Q: The target is a phage tail assembly protein from Archaeoglobus sp., possibly just one domain of it: MEKKVTINGREFTAREPAGYEVDRFIVEFLDDNMQPIREKIPEANVALIKMVFGLSEEEIKQLPNSVYRKLTEEAGNFIVGMNEDEQKK

The starting binder is a nanobody: QVKLEESGGGLVQAGGSLRLSCAASGRTDKIFSMGWFRQTPGKERELVAAILVFGSYTHYADSVKGRFTISRDNAKSTVYLQMNSLKPEDTAVYYCAAGLFWTEYAYWGPGTQVTVSS

A model of the two together, with the target as the first chain:
């Protein structure tokens, strides 16, 4: 499953990550209450964008703040949205 | 934009069971996590159980492990708390809460009373 997202005139493509990558993300970056581990948020944001949009870590670290924030939000929405509606068809 | 409503509370004898429901409406497509909290008068809310929207990730407070089970119905945007082997100390107002991706719990229901008599 793929979804295209346009931010500031640039197109990014979200692709469904492997299930084990999502599991590793959860185990590494969430606490027992299913909330972000505050000290790891920068690394989590990088991992999320890499996992969903396929950008390199080097490129992600150079993104303008506005693009970085929009990509992080869209990646999370994409992951949550995959689970909600995948089985309807 | 998320609205939560709990149901299923009530009075039950010690050792009995109850099932709480939390129906989410509005922008439920962005909910990442849901949880149940409880509060007695004069005390702080405490987490009882939490669940992620995807996968099998759950967490329980030590005081309820083995007795309570949280579950989710993705098709209905509804979360449940099955409460077995209830004790008088489980008496509290139970609140459903929801968080968007990468946020604290920002949305809360009005709460439902659970009373366990000895």
């Amino acid at each position: 499953m793929e979804k295209k997202v346009t931010i500031n005139g640039r197109e990014f493509t979200a692709r469904e990550p492997a299930g084990y990558e999502v599991d590793r993300f959860i185990v590494e970056f969430l606490d027992d209450n299913m909330q972000p581990i505050r000290e790891k948020i920068p690394e989590a944001n990088v991992a999320l964008i890499k996992m969903v949009f396929g950008l390199s870590e080097e490129e992600i670290k150079q993104l303008p703040n506005s693009v970085y924030r929009k990509l992080t939000e869209e990646a999370g929405n994409f992951i949550v949205g995959m689970n909600e509606d995948e089985q309807k068809k | 934009q998320v609205k939560l409503e709990e149901s299923g509370g009530g009075l039950v004898q010690a050792g009995g069971s109850l099932r709480l429901s939390c129906a989410a409406s509005g922008r439920t497509d962005k909910i990442f996590s849901m949880g149940w909290f409880r509060q007695t008068p004069g005390k702080e809310r405490e987490l009882v159980a939490a669940i992620l929207v995807f996968g099998s990730y759950t967490h329980y407070a030590d005081s309820v492990k083995g007795r309570f089970t949280i579950s989710r119905d993705n098709a209905k945007s509804t979360v449940y708390l099955q409460m077995n082997s209830l004790k008088p100390e489980d008496t509290a107002v139970y609140y459903c809460a929801a968080g968007l991706f990468w946020t604290e719990y920002a949305y809360w229901g009005p709460g439902t009373q659970v009373t366990v008599s000895s």

Numbering each chain sequentially, how does it sit?

A: It lies against a mostly helical site. In the binder's CDR2, L52, F54 and Y57 cover target I26 and its neighbors. In CDR3, F101 and W102 gather around target F25, while CDR1's F32 meets target L30 and V80. Binder H59 and Y105 hydrogen-bond to the backbone of the target's D32–P36 loop. Every structure and binding effect here is computed, not measured. Each mutant is compared with the template, the best design up to that point.

Q: Does W102M disrupt the binder's association with the target?

A: No, association is predicted to improve, and this becomes the template. In CDR3, methionine keeps tryptophan's contacts with target F25, L30 and P36 but gives up F29, A44 and a hydrogen bond to N45. Fewer contacts don't explain a gain, though a slimmer, flexible hydrophobic side chain may fit more comfortably.

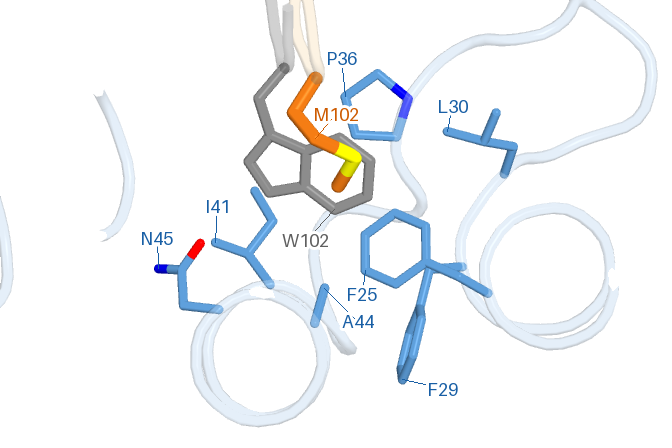
W102M near target F25, L30 and P36, with the old side chain gray, the new one orange and target residues blue. In every panel, a dashed line is a polar contact in that particular model; a bond that most other predictions lack is treated as absent in the text.

Q: What's your verdict on D29T with Y57D: help, hindrance or neither?

A: A predicted hindrance, with no reliable pose. Binder D29 only grazes the target, but Y57 lies against target I26 and hydrogen-bonds to D23. Aspartate would remove the ring and bring negative charge near that acid, making Y57D the likelier cause.

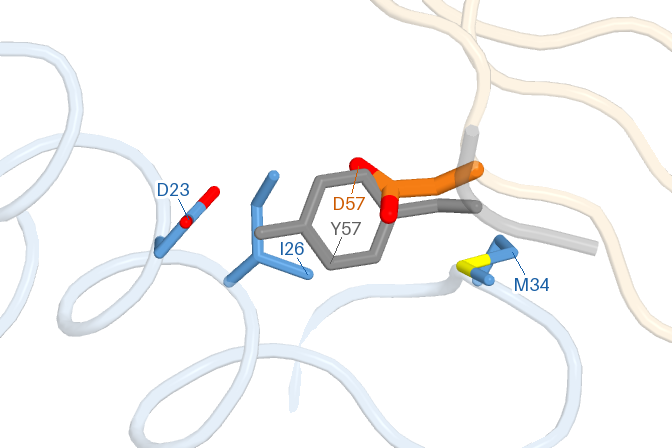
Y57D with target D23, I26 and M34.

Q: Assess whether D29H with F54I damages binding.

A: It doesn't; predicted binding is stable, and the template stays. Binder position 29 remains peripheral. Isoleucine at 54 keeps target I26 and adds N83 but loses V22 and I79, while binder K30 gains a salt bridge to target E73. A sizeable aliphatic residue seems tolerable at 54.

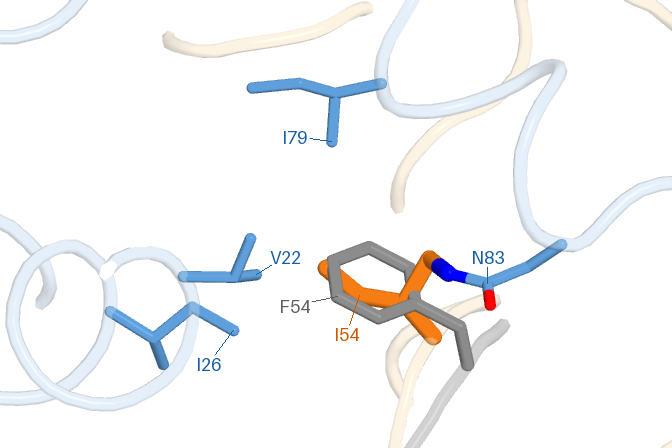
F54I with target V22, I26, I79 and N83.

Q: Does F32A with F54Y disrupt association?

A: No, the prediction is better association, and both edits carry forward. Alanine surrenders CDR1's packing against target L30 and V80. Tyrosine keeps a ring against target I26 and I79, trading V22 for N83. Its hydroxyl may suit that partly polar edge, but neither edit's share is isolated.

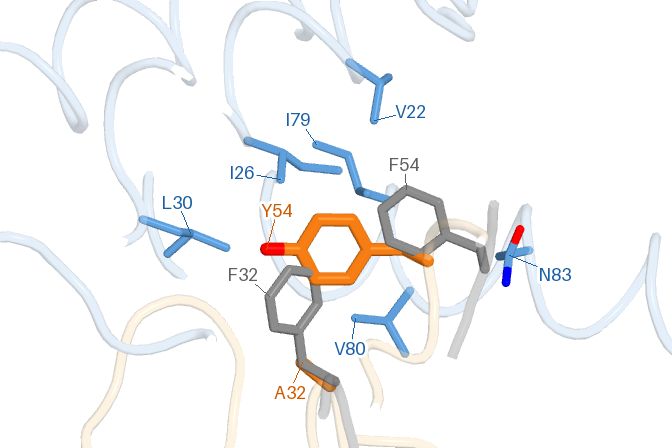
F54Y and F32A among target I26, L30, I79, V80 and N83.

Q: And your verdict on V53T with G55A?

A: A help in the predictions, so both join the template. Binder position 53 loses its backbone hydrogen bond to target N83, and A55 merely brushes target I26. Between them, however, Y54 gains packing against target V80. The pair may work indirectly, by adjusting how CDR2 presents that ring.

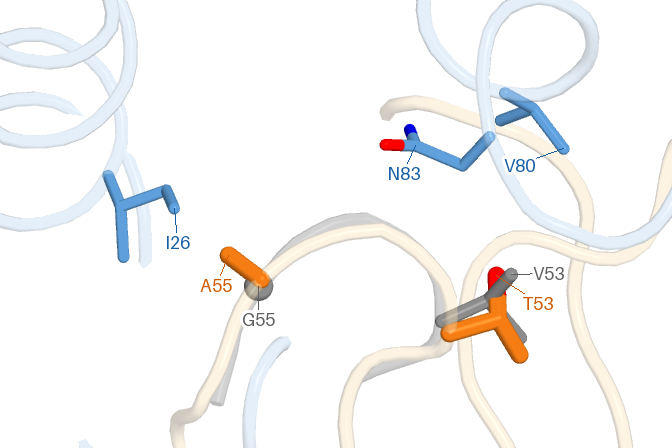
V53T and G55A with target I26, V80 and N83.

Q: Assess whether S33Y, Y54A and Y105N together damage binding.

A: They do; predicted binding suffers badly, and no dependable pose emerges. Y54A removes the ring covering target V22, I26, I79 and V80. Y105N shortens a residue that reaches target N33 and Q35, and S33Y adds bulk near target M34. Any of these could contribute.

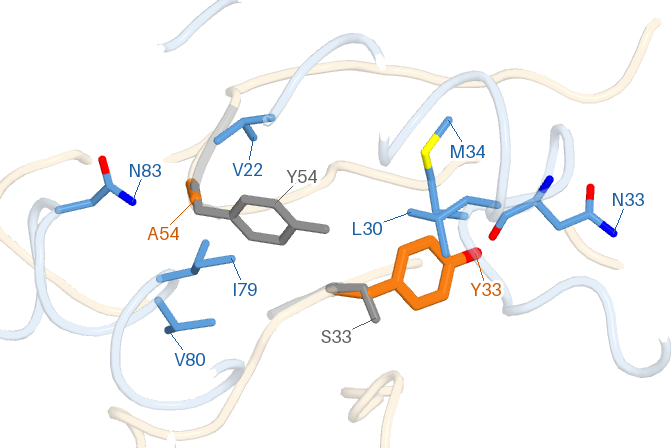
Y54A and S33Y laid onto the earlier pose, with target V22, M34, I79 and V80.

Q: Does S33A with L100G disrupt association?

A: No, modelled association is essentially unaffected, and neither edit is kept. Binder position 33 skims target M34 either way, and position 100 has no consistent contact, so trimming them probably costs little interface.

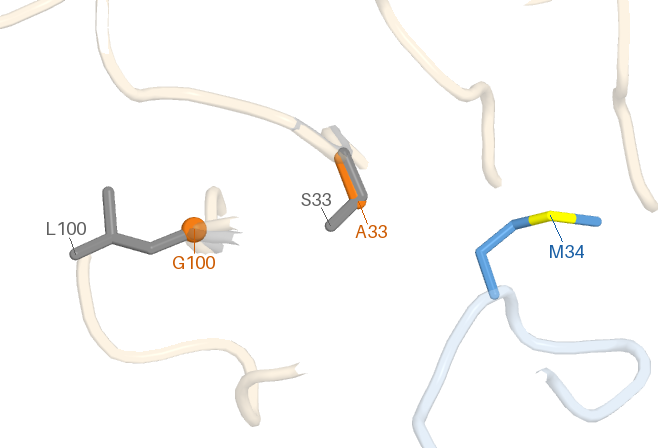
S33A and L100G with target M34.

Q: Is Y54E with F101Y a help, a hindrance or neither?

A: A major predicted hindrance, leaving no trustworthy pose. Glutamate brings charge to the hydrophobic patch under binder Y54. Tyrosine adds a hydroxyl where binder F101 nestles among target F25, L48, G76, I79 and V80. Both could bury polar groups without partners.

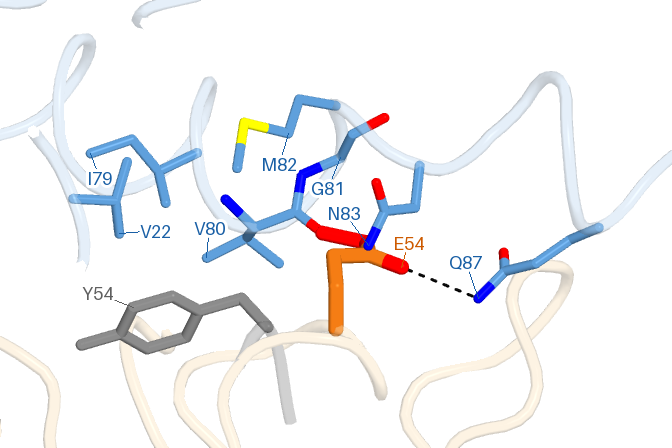
Y54E with target V22, I79, V80 and N83.

Q: Assess whether S56P with T103R damages binding.

A: It doesn't; computed binding holds steady, and the template is unchanged. Binder position 56 makes no lasting contact, and 103 only grazes target P36 before and after. Both seem peripheral enough to accept very different side chains.

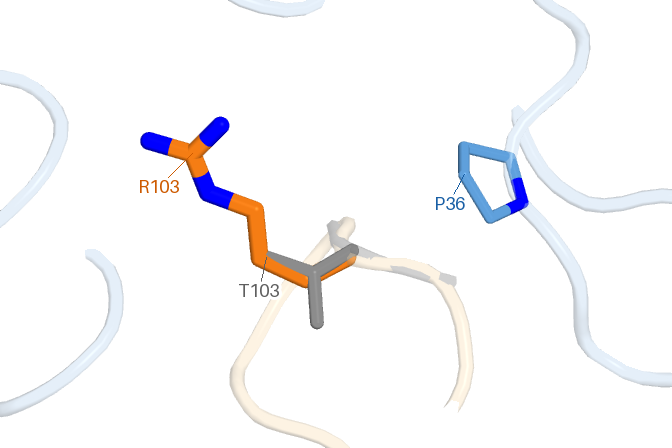
T103R beside target P36.

Q: Does combining S33A, S56P and T103R disrupt association?

A: No, predicted association stays about level, so the template stands. Binder A33 brushes target M34, P56 stays clear, and R103 lightly touches target Q35 and P36. None makes a substantial contact.

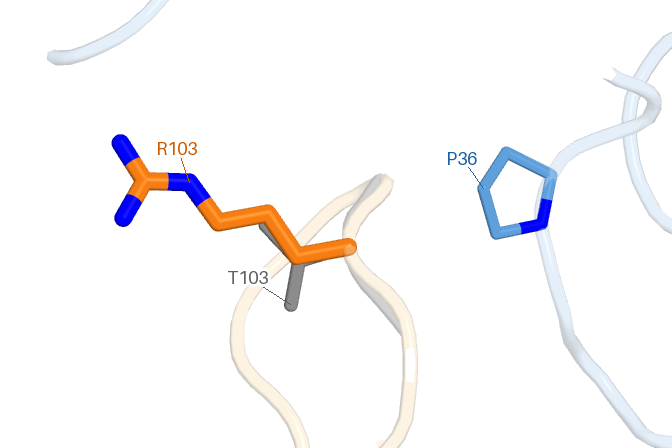
T103R in the combined mutant, with target P36.

Q: Your verdict on D29F, H59Y and T103F together?

A: A severe hindrance by prediction, with no credible pose. Binder H59 hydrogen-bonds to the backbone of target D32, which the longer tyrosine may be unable to do. The other edits put rings at positions that scarcely touch the target. The contacts don't single out a cause.

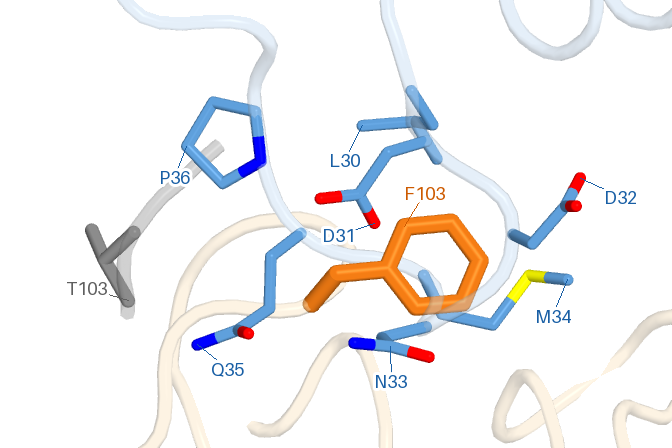
T103F laid onto the earlier pose, near target M34, Q35 and P36.

Q: Assess whether S33A, G99R and T103K together damage binding.

A: They don't; predicted binding improves, and all three enter the template. Glycine at CDR3 position 99 has no steady contact, whereas arginine hydrogen-bonds to the backbone of target M34 and rests against P36. Its long side chain suits reaching a loop's carbonyls. Binder Y54 also gains a backbone bond to target N83, while Y105 loses its bond to target N33. With A33 and K103 contributing little contact, G99R is the plausible driver, though it isn't isolated.

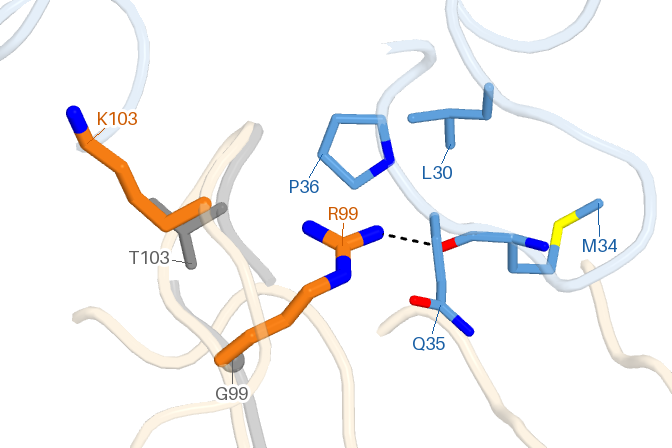
G99R and T103K with target M34, Q35 and P36.

Q: Do Y54F, Y57F and R99F together disrupt association?

A: Yes, predicted association is heavily disrupted. The rings still pack, but binder 54 loses target N83, 57 loses its hydrogen bond to target D23, and 99 loses its bond to the M34 backbone. Binder H59's bonds to the target loop vanish too. Phenylalanine at 54 serves in earlier templates, so the wider loss of hydrogen bonds is the likelier explanation.

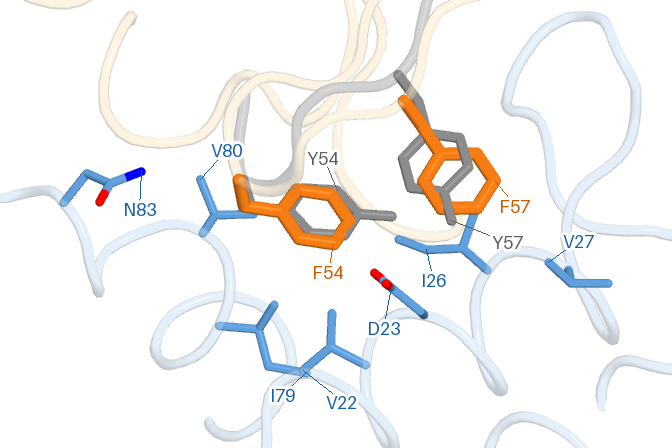
Y54F and Y57F with target V22, D23, I26 and N83.

Q: What's the verdict on Y54S alone?

A: A large predicted hindrance. Serine keeps target I79, V80 and the backbone bond to N83, and even adds a hydrogen bond to I79's backbone, but abandons V22 and I26. An extra hydrogen bond apparently can't replace that hydrophobic coverage.

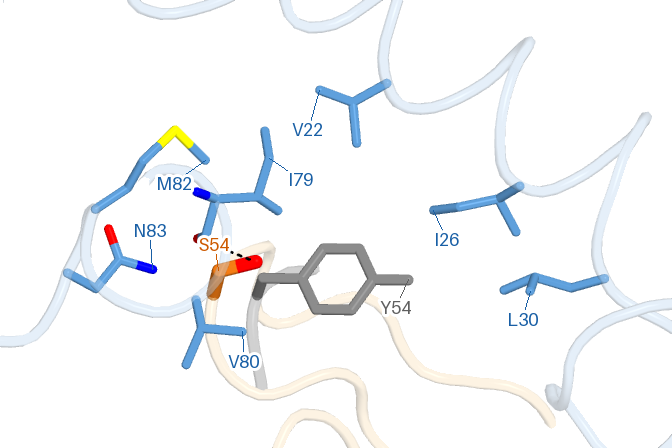
Y54S with target V22, I26, I79, V80 and N83.

Q: Assess whether A50I with M102I damages binding.

A: It does; modelled binding falls sharply, with no convincing pose. Binder A50 sits close to target N33 and M34, where isoleucine might crowd the loop. At 102, its branched shape may fit target F25, L30 and P36 less well than methionine does. Either could be responsible.

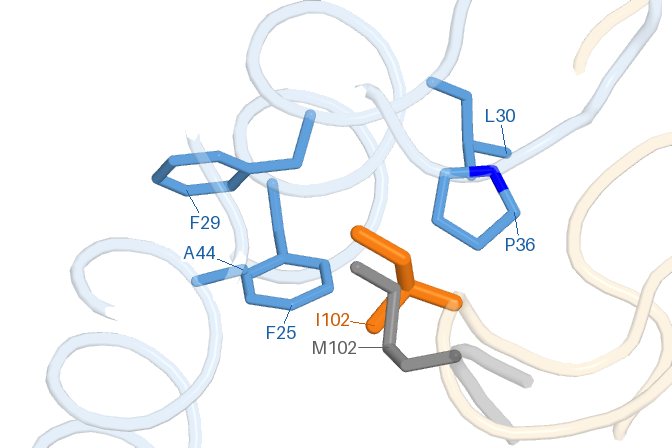
M102I with target F25, L30 and P36.

Q: Does L52N with Y54A disrupt association?

A: Yes, severely in the predictions, and no pose is reliable. Binder L52 covers target I26, L30 and M34, nonpolar partners ill suited to asparagine. Removing the ring at 54 as well probably strips much of CDR2's hydrophobic grip.

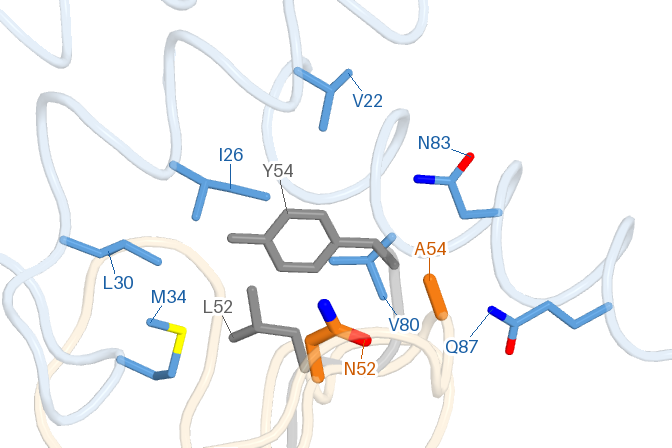
Y54A and L52N laid onto the earlier pose, with target V22, I26, L30 and M34.

Q: Is Y54Q a help, a hindrance or neither?

A: A hindrance, predicted to be large. Glutamine retains only target I79 from tyrosine's partners, and binder Y57 loses its hold on target D23. Length alone seems insufficient here without a broad nonpolar surface.

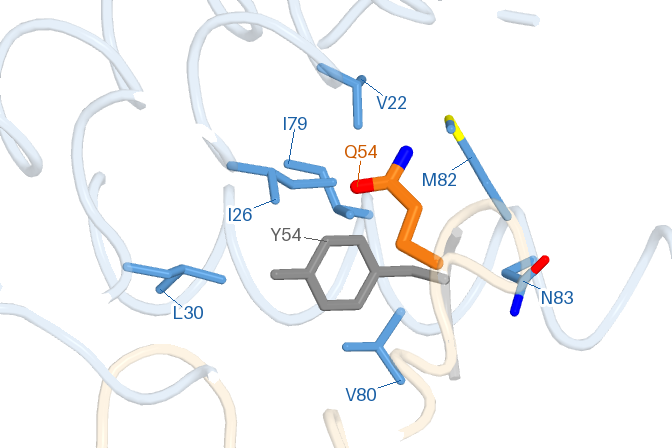
Y54Q with target V22, I26, I79 and V80.

Q: Assess whether F101R with M102E damages binding.

A: It does; computed binding suffers greatly, without a dependable pose. These CDR3 neighbors share target F25 and otherwise meet largely nonpolar residues such as L30, L48 and I79. Burying charges there would likely cost hydration with little in return.

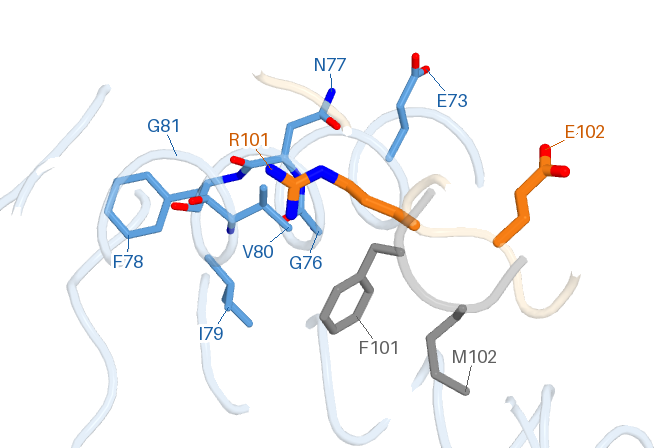
F101R and M102E laid onto the earlier pose, with target G76, I79 and V80.

Q: Does L52Y with F101H disrupt association?

A: Yes, the predicted disruption is large, and the pose is uncertain. Tyrosine may be too bulky for leucine's place among target I26, L30 and M34. Histidine keeps a ring at 101 but is smaller and more polar, probably a poor match for target F25, L48 and I79. Their effects can't be separated.

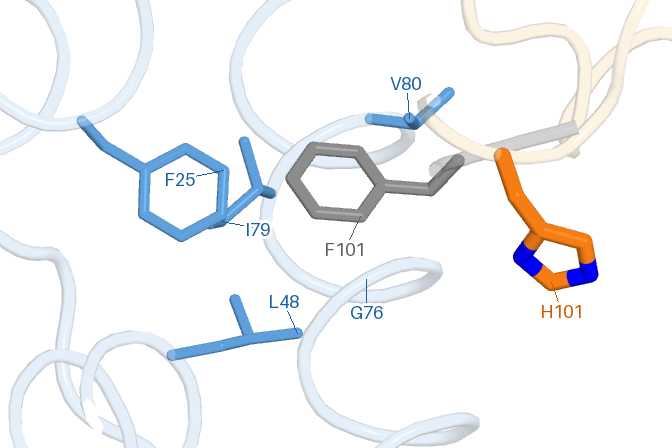
F101H laid onto the earlier pose, with target F25, L48, G76, I79 and V80.

Q: Which design comes out best overall?

A: The template carrying F32A, S33A, V53T, F54Y, G55A, G99R, W102M and T103K. It is predicted to bind far better than the start, with a confidently modelled interface.

Its sequence is: QVKLEESGGGLVQAGGSLRLSCAASGRTDKIAAMGWFRQTPGKERELVAAILTYASYTHYADSVKGRFTISRDNAKSTVYLQMNSLKPEDTAVYYCAARLFMKEYAYWGPGTQVTVSS

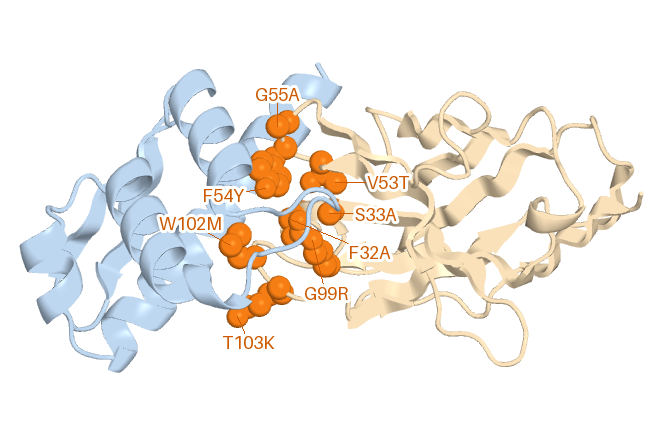
The whole final complex, with the target pale blue, the binder pale orange and side chains that differ from the start as orange spheres.

Q: What does this target want from a binder?

A: The predictions favor a hydrophobic core at binder positions 52, 54, 101 and 102. Position 54 has the clearest evidence: it wants a large, mostly nonpolar side chain over target V22, I26, I79 and V80, with tyrosine in the best design. Methionine is preferred to tryptophan at 102. Leucine at 52 and phenylalanine at 101 look worth keeping, though their replacements appear only alongside other edits.

Around that core, the predictions favor hydrogen-bonding side chains: binder Y57 to target D23, H59 to D32 and N33, and R99 to the M34 backbone. Binder R72 and E104 add salt bridges to target E84 and R38, respectively. Binder positions 56 and 100 appear forgiving, and 103 accepts arginine or lysine. The changes to avoid are small or strongly polar residues at 54, charges in the core, and stripping away the surrounding hydrogen bonds together.